# Substitutions in an antibody Fv against an HK97 gp10 family phage protein

The binder covered a surface made of two helical stretches and the adjoining strand and loops, rich in lysine and arginine, with scattered acidic and hydrophobic side chains. That surface belonged to a Bacillota phage protein of the HK97 gp10 family, and the sequence used may be one domain of it. All structures and binding outcomes here were computed, and none was measured.

Target: MSYKIKSTESEEIEVFLNEIMGVTEEIEERFLKRAAEVVKGNIVRNLNVLRTKTNDPEHKHMADDVNYRIVKDEYGEKVARIRGGKKTGTKWHLVNDGTYRSKATHFIDTALKQSDEEIEQIFEEEMERGGF

Starting Fv: VH: DVQLQESGPSLVKPSQTLSLTCSVTGDSIRYSSWSWIRKFPGNRLEYMGYVYYDGNAYYNPSLKSRISITRDTSKNQYYLDLNSVTTEDTATYYCANNDGEYWGQGTLVTVSA VL: DIVLTQSPATLSVTPGNSVSLSCRASQSIDDDLHWYQQKSHESPRLLIKYADERESGIPSRFRGRGRGTRFRLSINSVETEDFGMYFCQQDESQLRTFGGGTKLEIK

Numbering is sequential along each chain. Binder residues are marked HC (heavy chain) or LC (light chain), and unmarked residues belong to the target. Each mutant was made from, and compared with, the best design up to that point, called the template.

## 1. HC S33H

HC S33, in CDR-H1, made a hydrogen bond to E37 on a target helix. In the histidine mutant, predicted recognition of the target was far poorer than in the template. No reliable bound arrangement emerged, so the new contacts were unknown. An imidazole ring can donate a hydrogen bond, but it may have been too bulky for the serine's place. The template was kept.

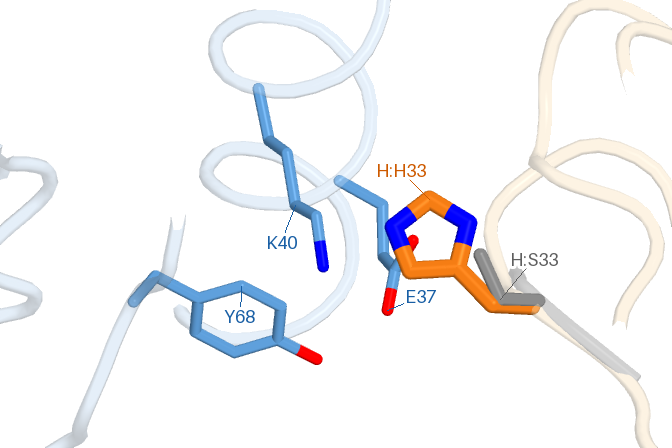
HC S33H laid onto the template's pose near target E37, K40 and Y68, with the old side chain gray, the new one orange and target residues blue. Each close-up shows one of several predicted models, with close polar atoms joined by dashes; only those that persist from model to model count as bonds in the text.

## 2. HC S33I

The same serine, the partner of target E37, was changed to isoleucine. Should this substitution be made, the prediction ran, recognition would deteriorate sharply. The mutant could not be placed on the target with confidence and was dropped. Isoleucine adds bulk and offers a carboxylate no side-chain hydrogen bond. Together, the two mutants suggested that this position needed a small polar residue.

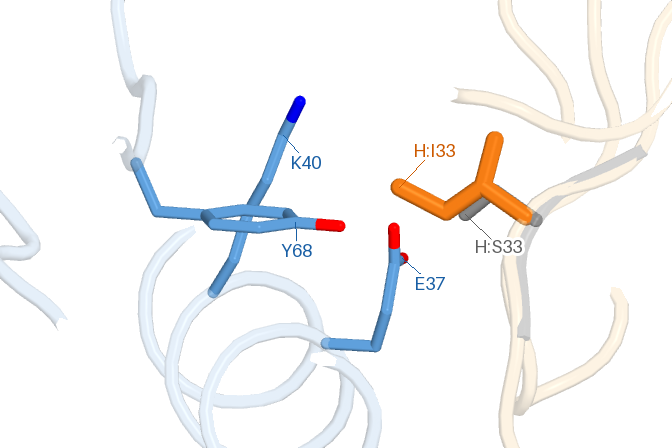
HC S33I laid onto the template's pose near target E37, K40 and Y68.

## 3. HC D54T

HC D54, in CDR-H2, formed a salt bridge with target R45. With threonine there, predicted affinity increased greatly, and the mutant became the template.

The threonine packed against G41. HC Y52 shifted from K40 to G41, and HC Y53 lost its contact with G41 and its hydrogen bond to N42, while HC Y31 gained packing and a hydrogen bond with E118. Glycine leaves a helix backbone exposed, and a neutral side chain may have been easier to settle against it than a carboxylate, which is costly to strip of water.

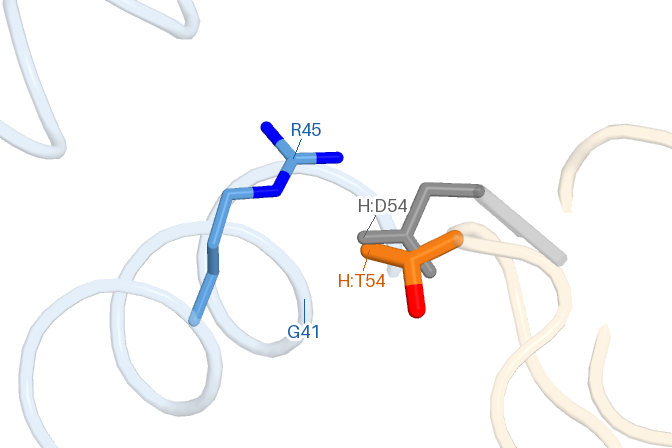
HC D54T with target G41 and R45.

## 4. HC Y53R and LC D30R

HC Y53, in CDR-H2, lay against target E37, V38 and E118 and hydrogen-bonded to E118. LC D30, in CDR-L1, paired with K86. In the mutant with arginine at both positions, computed recognition was far poorer, and the template stood. Its binding geometry was too uncertain to read. Loss of the aromatic ring and added positive charge against a basic surface were both plausible causes, and their effects could not be separated.

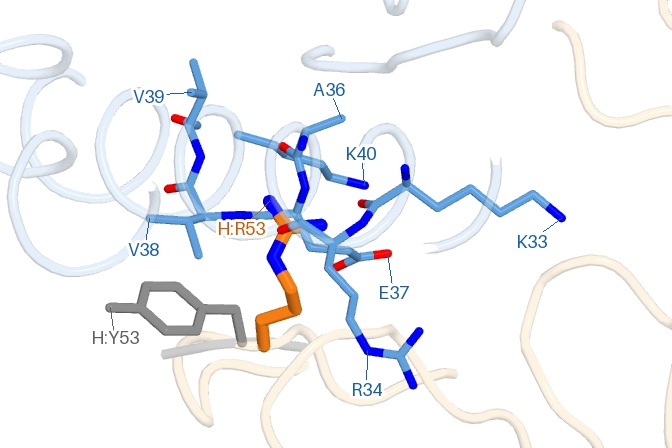
HC Y53R laid onto the template's pose beside the target helix, including R34, E37, V38 and K40.

## 5. HC D99N

HC D99, in CDR-H3, formed a salt bridge with target K33. Exchanging it for asparagine was expected to weaken recognition severely. No dependable model of the complex resulted, and the substitution was set aside. Asparagine keeps roughly the shape of aspartate without the charge, which suggested that this particular template relied on the pairing with K33.

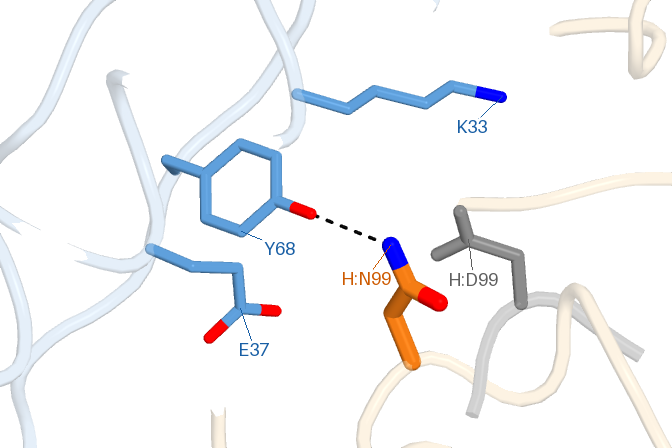
HC D99N with target K33, E37 and Y68.

## 6. HC S28D and LC S28D

Serines in CDR-H1 and CDR-L1 both became aspartate. HC S28 had only grazed target R34, and LC S28 had no persistent partner. Modelled affinity fell far below that of the template, which was retained. The complex was poorly defined, and the serines' sparse contacts did not explain the loss. Extra negative charge was evidently no guarantee of a gain, even against a basic surface.

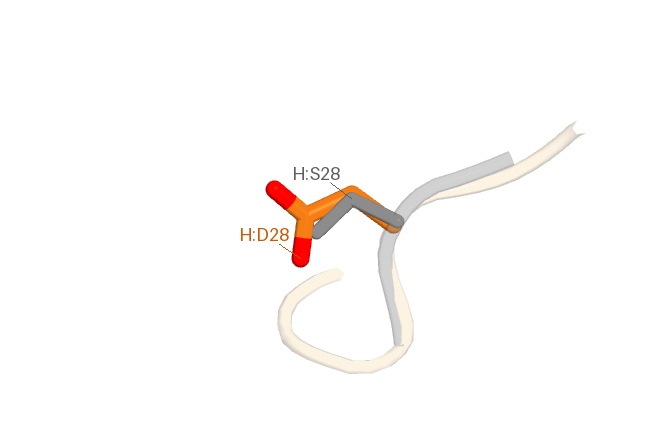
HC S28D laid onto the template's pose, with no target residue near enough to be drawn.

## 7. HC N56D

HC N56, in CDR-H2, had no regular contact with the target. In the aspartate mutant, predicted recognition was about equal to that of the template, which stayed in place. The new carboxylate only brushed R45, and HC Y52 lost its packing on G41. In this setting the charge seemed too loosely engaged to contribute much.

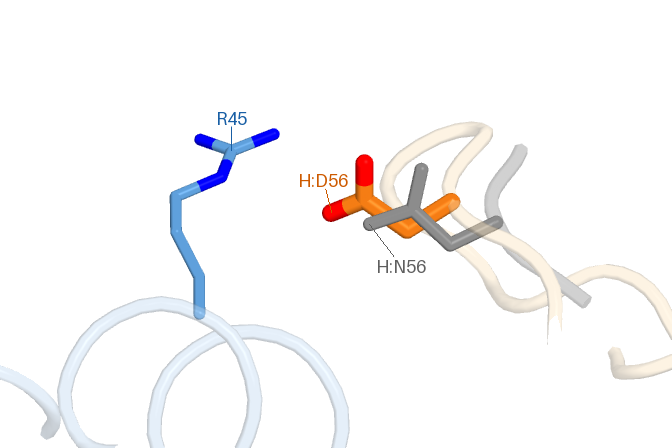
HC N56D with target R45.

## 8. HC R30T and LC Q94E

HC R30, in CDR-H1, formed a salt bridge with target E118, and LC Q94, in CDR-L3, rested against D64. Were they changed to threonine and glutamate respectively, recognition was predicted to deteriorate sharply. The mutant found no convincing placement and was discarded. One substitution removed a favorable charge pair and the other put an acid near D64 and D65, so either could have been responsible.

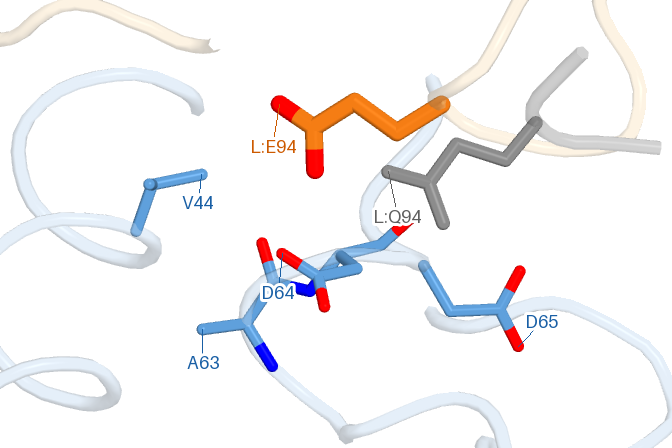
LC Q94E with target V44, A63, D64 and D65.

## 9. HC Y52F

HC Y52, in CDR-H2, packed on target G41 and V44. With phenylalanine in its place, computed affinity increased, and this mutant became the template.

The ring now lay against K40 and V44. HC Y53 gained a backbone hydrogen bond to E37 and packing on G41, and HC Y58 hydrogen-bonded to the backbone of A63. HC T54 lost contact with G41, as did LC Q94 with D64. The tyrosine hydroxyl had shown no hydrogen bond to the target, so removing it probably suited a patch formed by valine and the hydrocarbon stem of lysine.

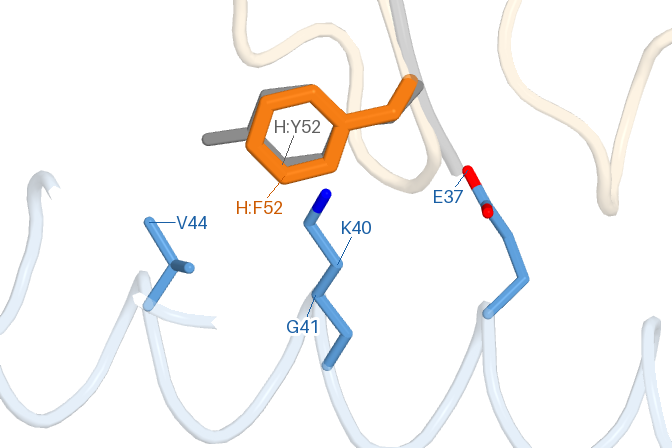
HC Y52F with target E37, K40, G41 and V44.

## 10. HC T54N, HC N56D and HC D99N

In the template's CDR-H2, HC T54 now packed on target R45 and HC N56 on V44, while HC D99 in CDR-H3 still paired with K33. In the triple mutant, predicted recognition was improved, and all three substitutions were carried forward.

HC N54 hydrogen-bonded to the backbone of G41, packed on R45 and bonded to that arginine through its own backbone. HC D56 formed a salt bridge with R45, and HC N99 a hydrogen bond to Y68. HC Y53 gave up its E37 contacts and its hydrogen bond to E118, but packed on and bonded to N42. LC D30 paired with K86 again.

On an earlier template, HC N56D alone had changed little and HC D99N alone had been strongly unfavorable, so their effects apparently depended on context. A neutral residue at HC 54 with an acid at HC 56 may have served both G41 and R45, but no single substitution could be credited.

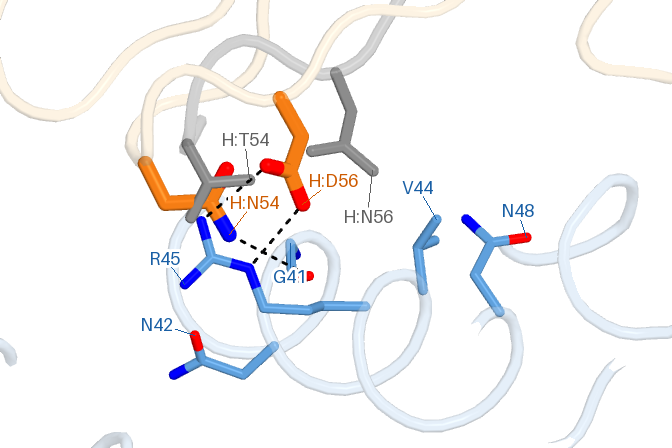
HC T54N and HC N56D with target G41, N42, V44, R45 and N48.

## 11. HC unchanged, LC Y50W

LC Y50, in CDR-L2, packed against R69 on the target's strand. With tryptophan substituted, recognition was expected to continue essentially unaltered, so the tyrosine stayed. The indole also packed on R69, while salt bridges from LC D30 to K86 and from LC D32 to R69 disappeared. Either ring could presumably offer the arginine a flat face, and the larger one brought no net benefit.

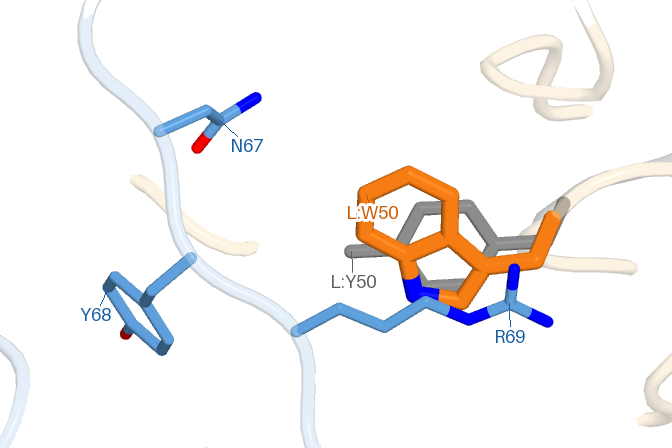
LC Y50W with target N67, Y68 and R69.

## 12. HC S32T and LC D91N

HC S32, in CDR-H1, lay at the edge of contact with target E37, as did LC D91, in CDR-L3, with N67. With threonine and asparagine at these respective positions, predicted affinity decreased, and the template was kept.

HC T32 packed on R34 and E37, and HC S33 gained a backbone hydrogen bond to E37. LC N91 and LC E92 bonded to N67 through their backbones. HC Y31 reached Q121 but lost its hydrogen bond to E118, and LC D32 lost its salt bridge with R69. Those losses may have outweighed the gains, though the contacts gave no clear explanation.

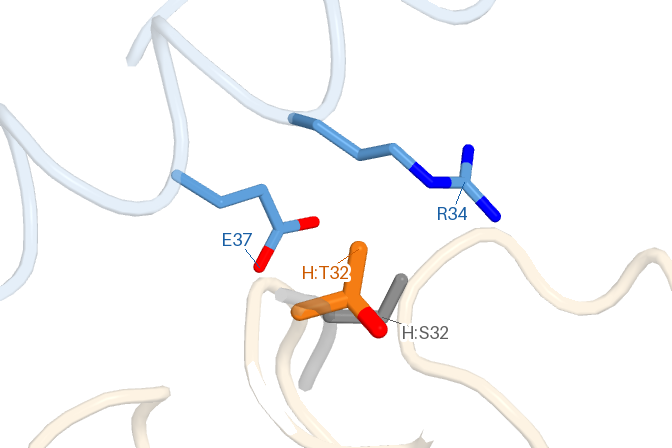
HC S32T with target R34 and E37.

## 13. HC Y31W

HC Y31, in CDR-H1, packed on target R34, E118 and I122 and hydrogen-bonded to E118. In the tryptophan mutant, modelled recognition was roughly equal to that of the template, which was retained.

The larger ring extended its packing to V38 and Q121 and hydrogen-bonded to E125 instead. HC Y53 regained its bond to E118, while LC D30 lost K86. This site between the helices seemed to accept either aromatic hydrogen-bond donor, with no advantage from broader coverage.

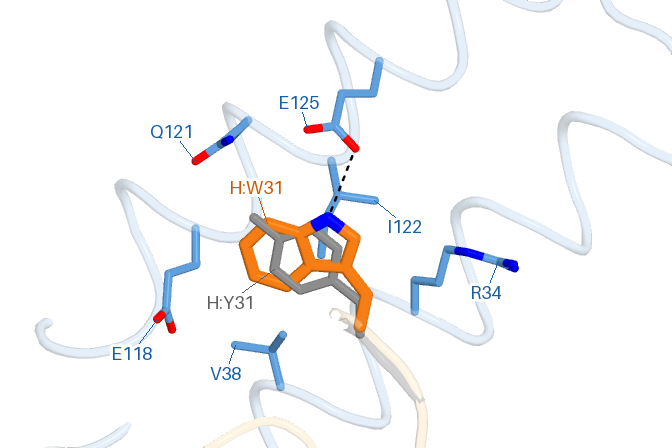
HC Y31W with target R34, V38, E118, Q121, I122 and E125.

## 14. HC Y50N and LC Q94L

HC Y50, in CDR-H2, made only glancing contact with target K40. LC Q94, in CDR-L3, hydrogen-bonded to the backbone of A63, packed on D64 and shared a backbone-to-backbone hydrogen bond with it. With asparagine and leucine introduced respectively, recognition was predicted to improve, and the mutant became the template.

HC N50 had no lasting target contact. LC L94 lost the bond to A63 but kept both interactions with D64, and LC E53 replaced LC D32 in a salt bridge with R69. The glutamine amide appeared dispensable, and removing the tyrosine may have eased crowding, but neither substitution was tested alone.

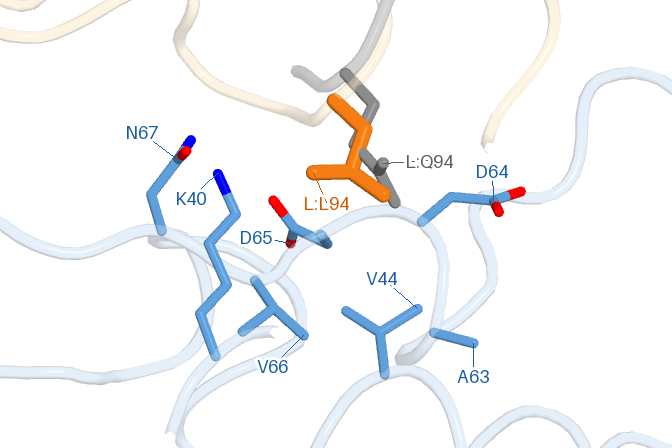
LC Q94L with target residues including K40, V44, A63, D64 and V66.

## 15. LC Y50Q

LC Y50, still packed against target R69, was changed to glutamine. Computed affinity dropped steeply relative to the template, which remained. The prediction did not settle on a trustworthy complex. Since tryptophan had been tolerated here, the likely requirement was an aromatic face for the arginine, which a flexible amide could not supply.

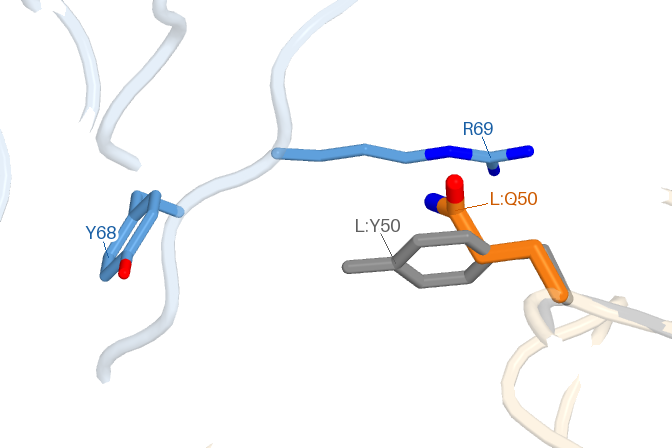
LC Y50Q laid onto the template's pose near target Y68 and R69.

## 16. HC Y31V, HC N99Y and LC L94Y

HC Y31 packed on target R34, V38, E118 and I122 and hydrogen-bonded to E118 and Q121. HC N99 bonded to Y68, and LC L94 held D64 through packing and its backbone. In the triple mutant, predicted recognition was far poorer, and none of the substitutions was kept.

HC V31 reached only R34. HC Y99 packed on K33 and Y68 without the hydrogen bond, and LC Y94 packed on K40, D64 and V66 without the backbone bond. HC Y53 and HC N54 both lost G41. HC D27 gained a salt bridge with R129, HC S33 and HC E101 gained packing on E37 and K33 respectively, and LC E92 moved away from the like charge of D65. Losing the ring at HC 31 was a plausible cause of the decline, but its effect was not isolated.

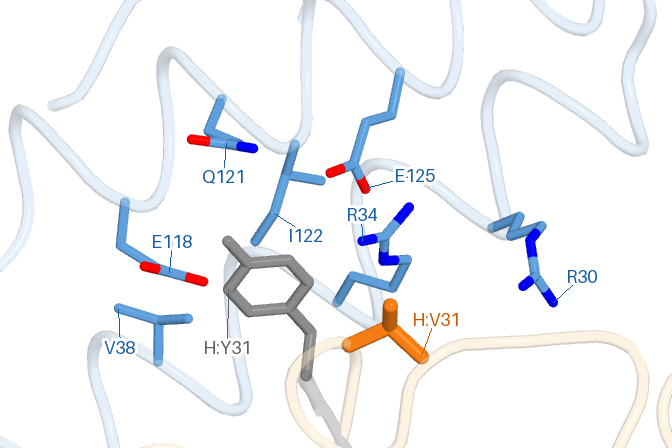
HC Y31V with target residues including R34, V38, E118, Q121 and I122.

## The resulting design and what the target favored

The best design overall was mutant 14, which differed from the start by HC Y50N, HC Y52F, HC D54N, HC N56D, HC D99N and LC Q94L. Its interface was modelled with confidence, and its predicted binding was far better than that of the starting Fv.

Final Fv: VH: DVQLQESGPSLVKPSQTLSLTCSVTGDSIRYSSWSWIRKFPGNRLEYMGNVFYNGDAYYNPSLKSRISITRDTSKNQYYLDLNSVTTEDTATYYCANNNGEYWGQGTLVTVSA VL: DIVLTQSPATLSVTPGNSVSLSCRASQSIDDDLHWYQQKSHESPRLLIKYADERESGIPSRFRGRGRGTRFRLSINSVETEDFGMYFCQQDESLLRTFGGGTKLEIK

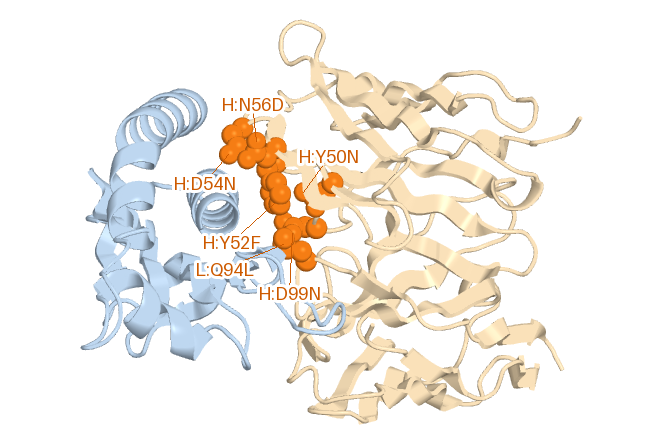
The whole final complex, with the target pale blue, the binder pale orange and the side chains that differ from the start as orange spheres.

The predictions favored aromatic rings at the main packing sites: tyrosine or tryptophan at HC 31 between the target helices, phenylalanine at HC 52 over G41 and V44, and tyrosine or tryptophan at LC 50 against R69. Tyrosine also remained at HC 53, by V38 and N42. Compact polar residues suited the helix face, with serine at HC 33 for E37 and a neutral threonine or asparagine at HC 54 near G41. Asparagine at HC 99, asparagine at HC 50 and leucine at LC 94 were supported only in combination with other substitutions.

Charges in the best model had specific partners. HC D27 met R30 and R34, HC D56 met R45, HC E101 met K33, LC D31 and LC E53 met R69, and HC R30 met E118. Like charges remained close at LC E92, near D65, and LC R96, near K40, and neither position was varied.

The predictions argued against bulk at HC 33, against giving up the ring at LC 50 and, less directly, against losing those at HC 31 and HC 53 or adding charges with no evident partner. They also cautioned against judging a substitution by its added contacts, or assuming that its effect would hold on a different template.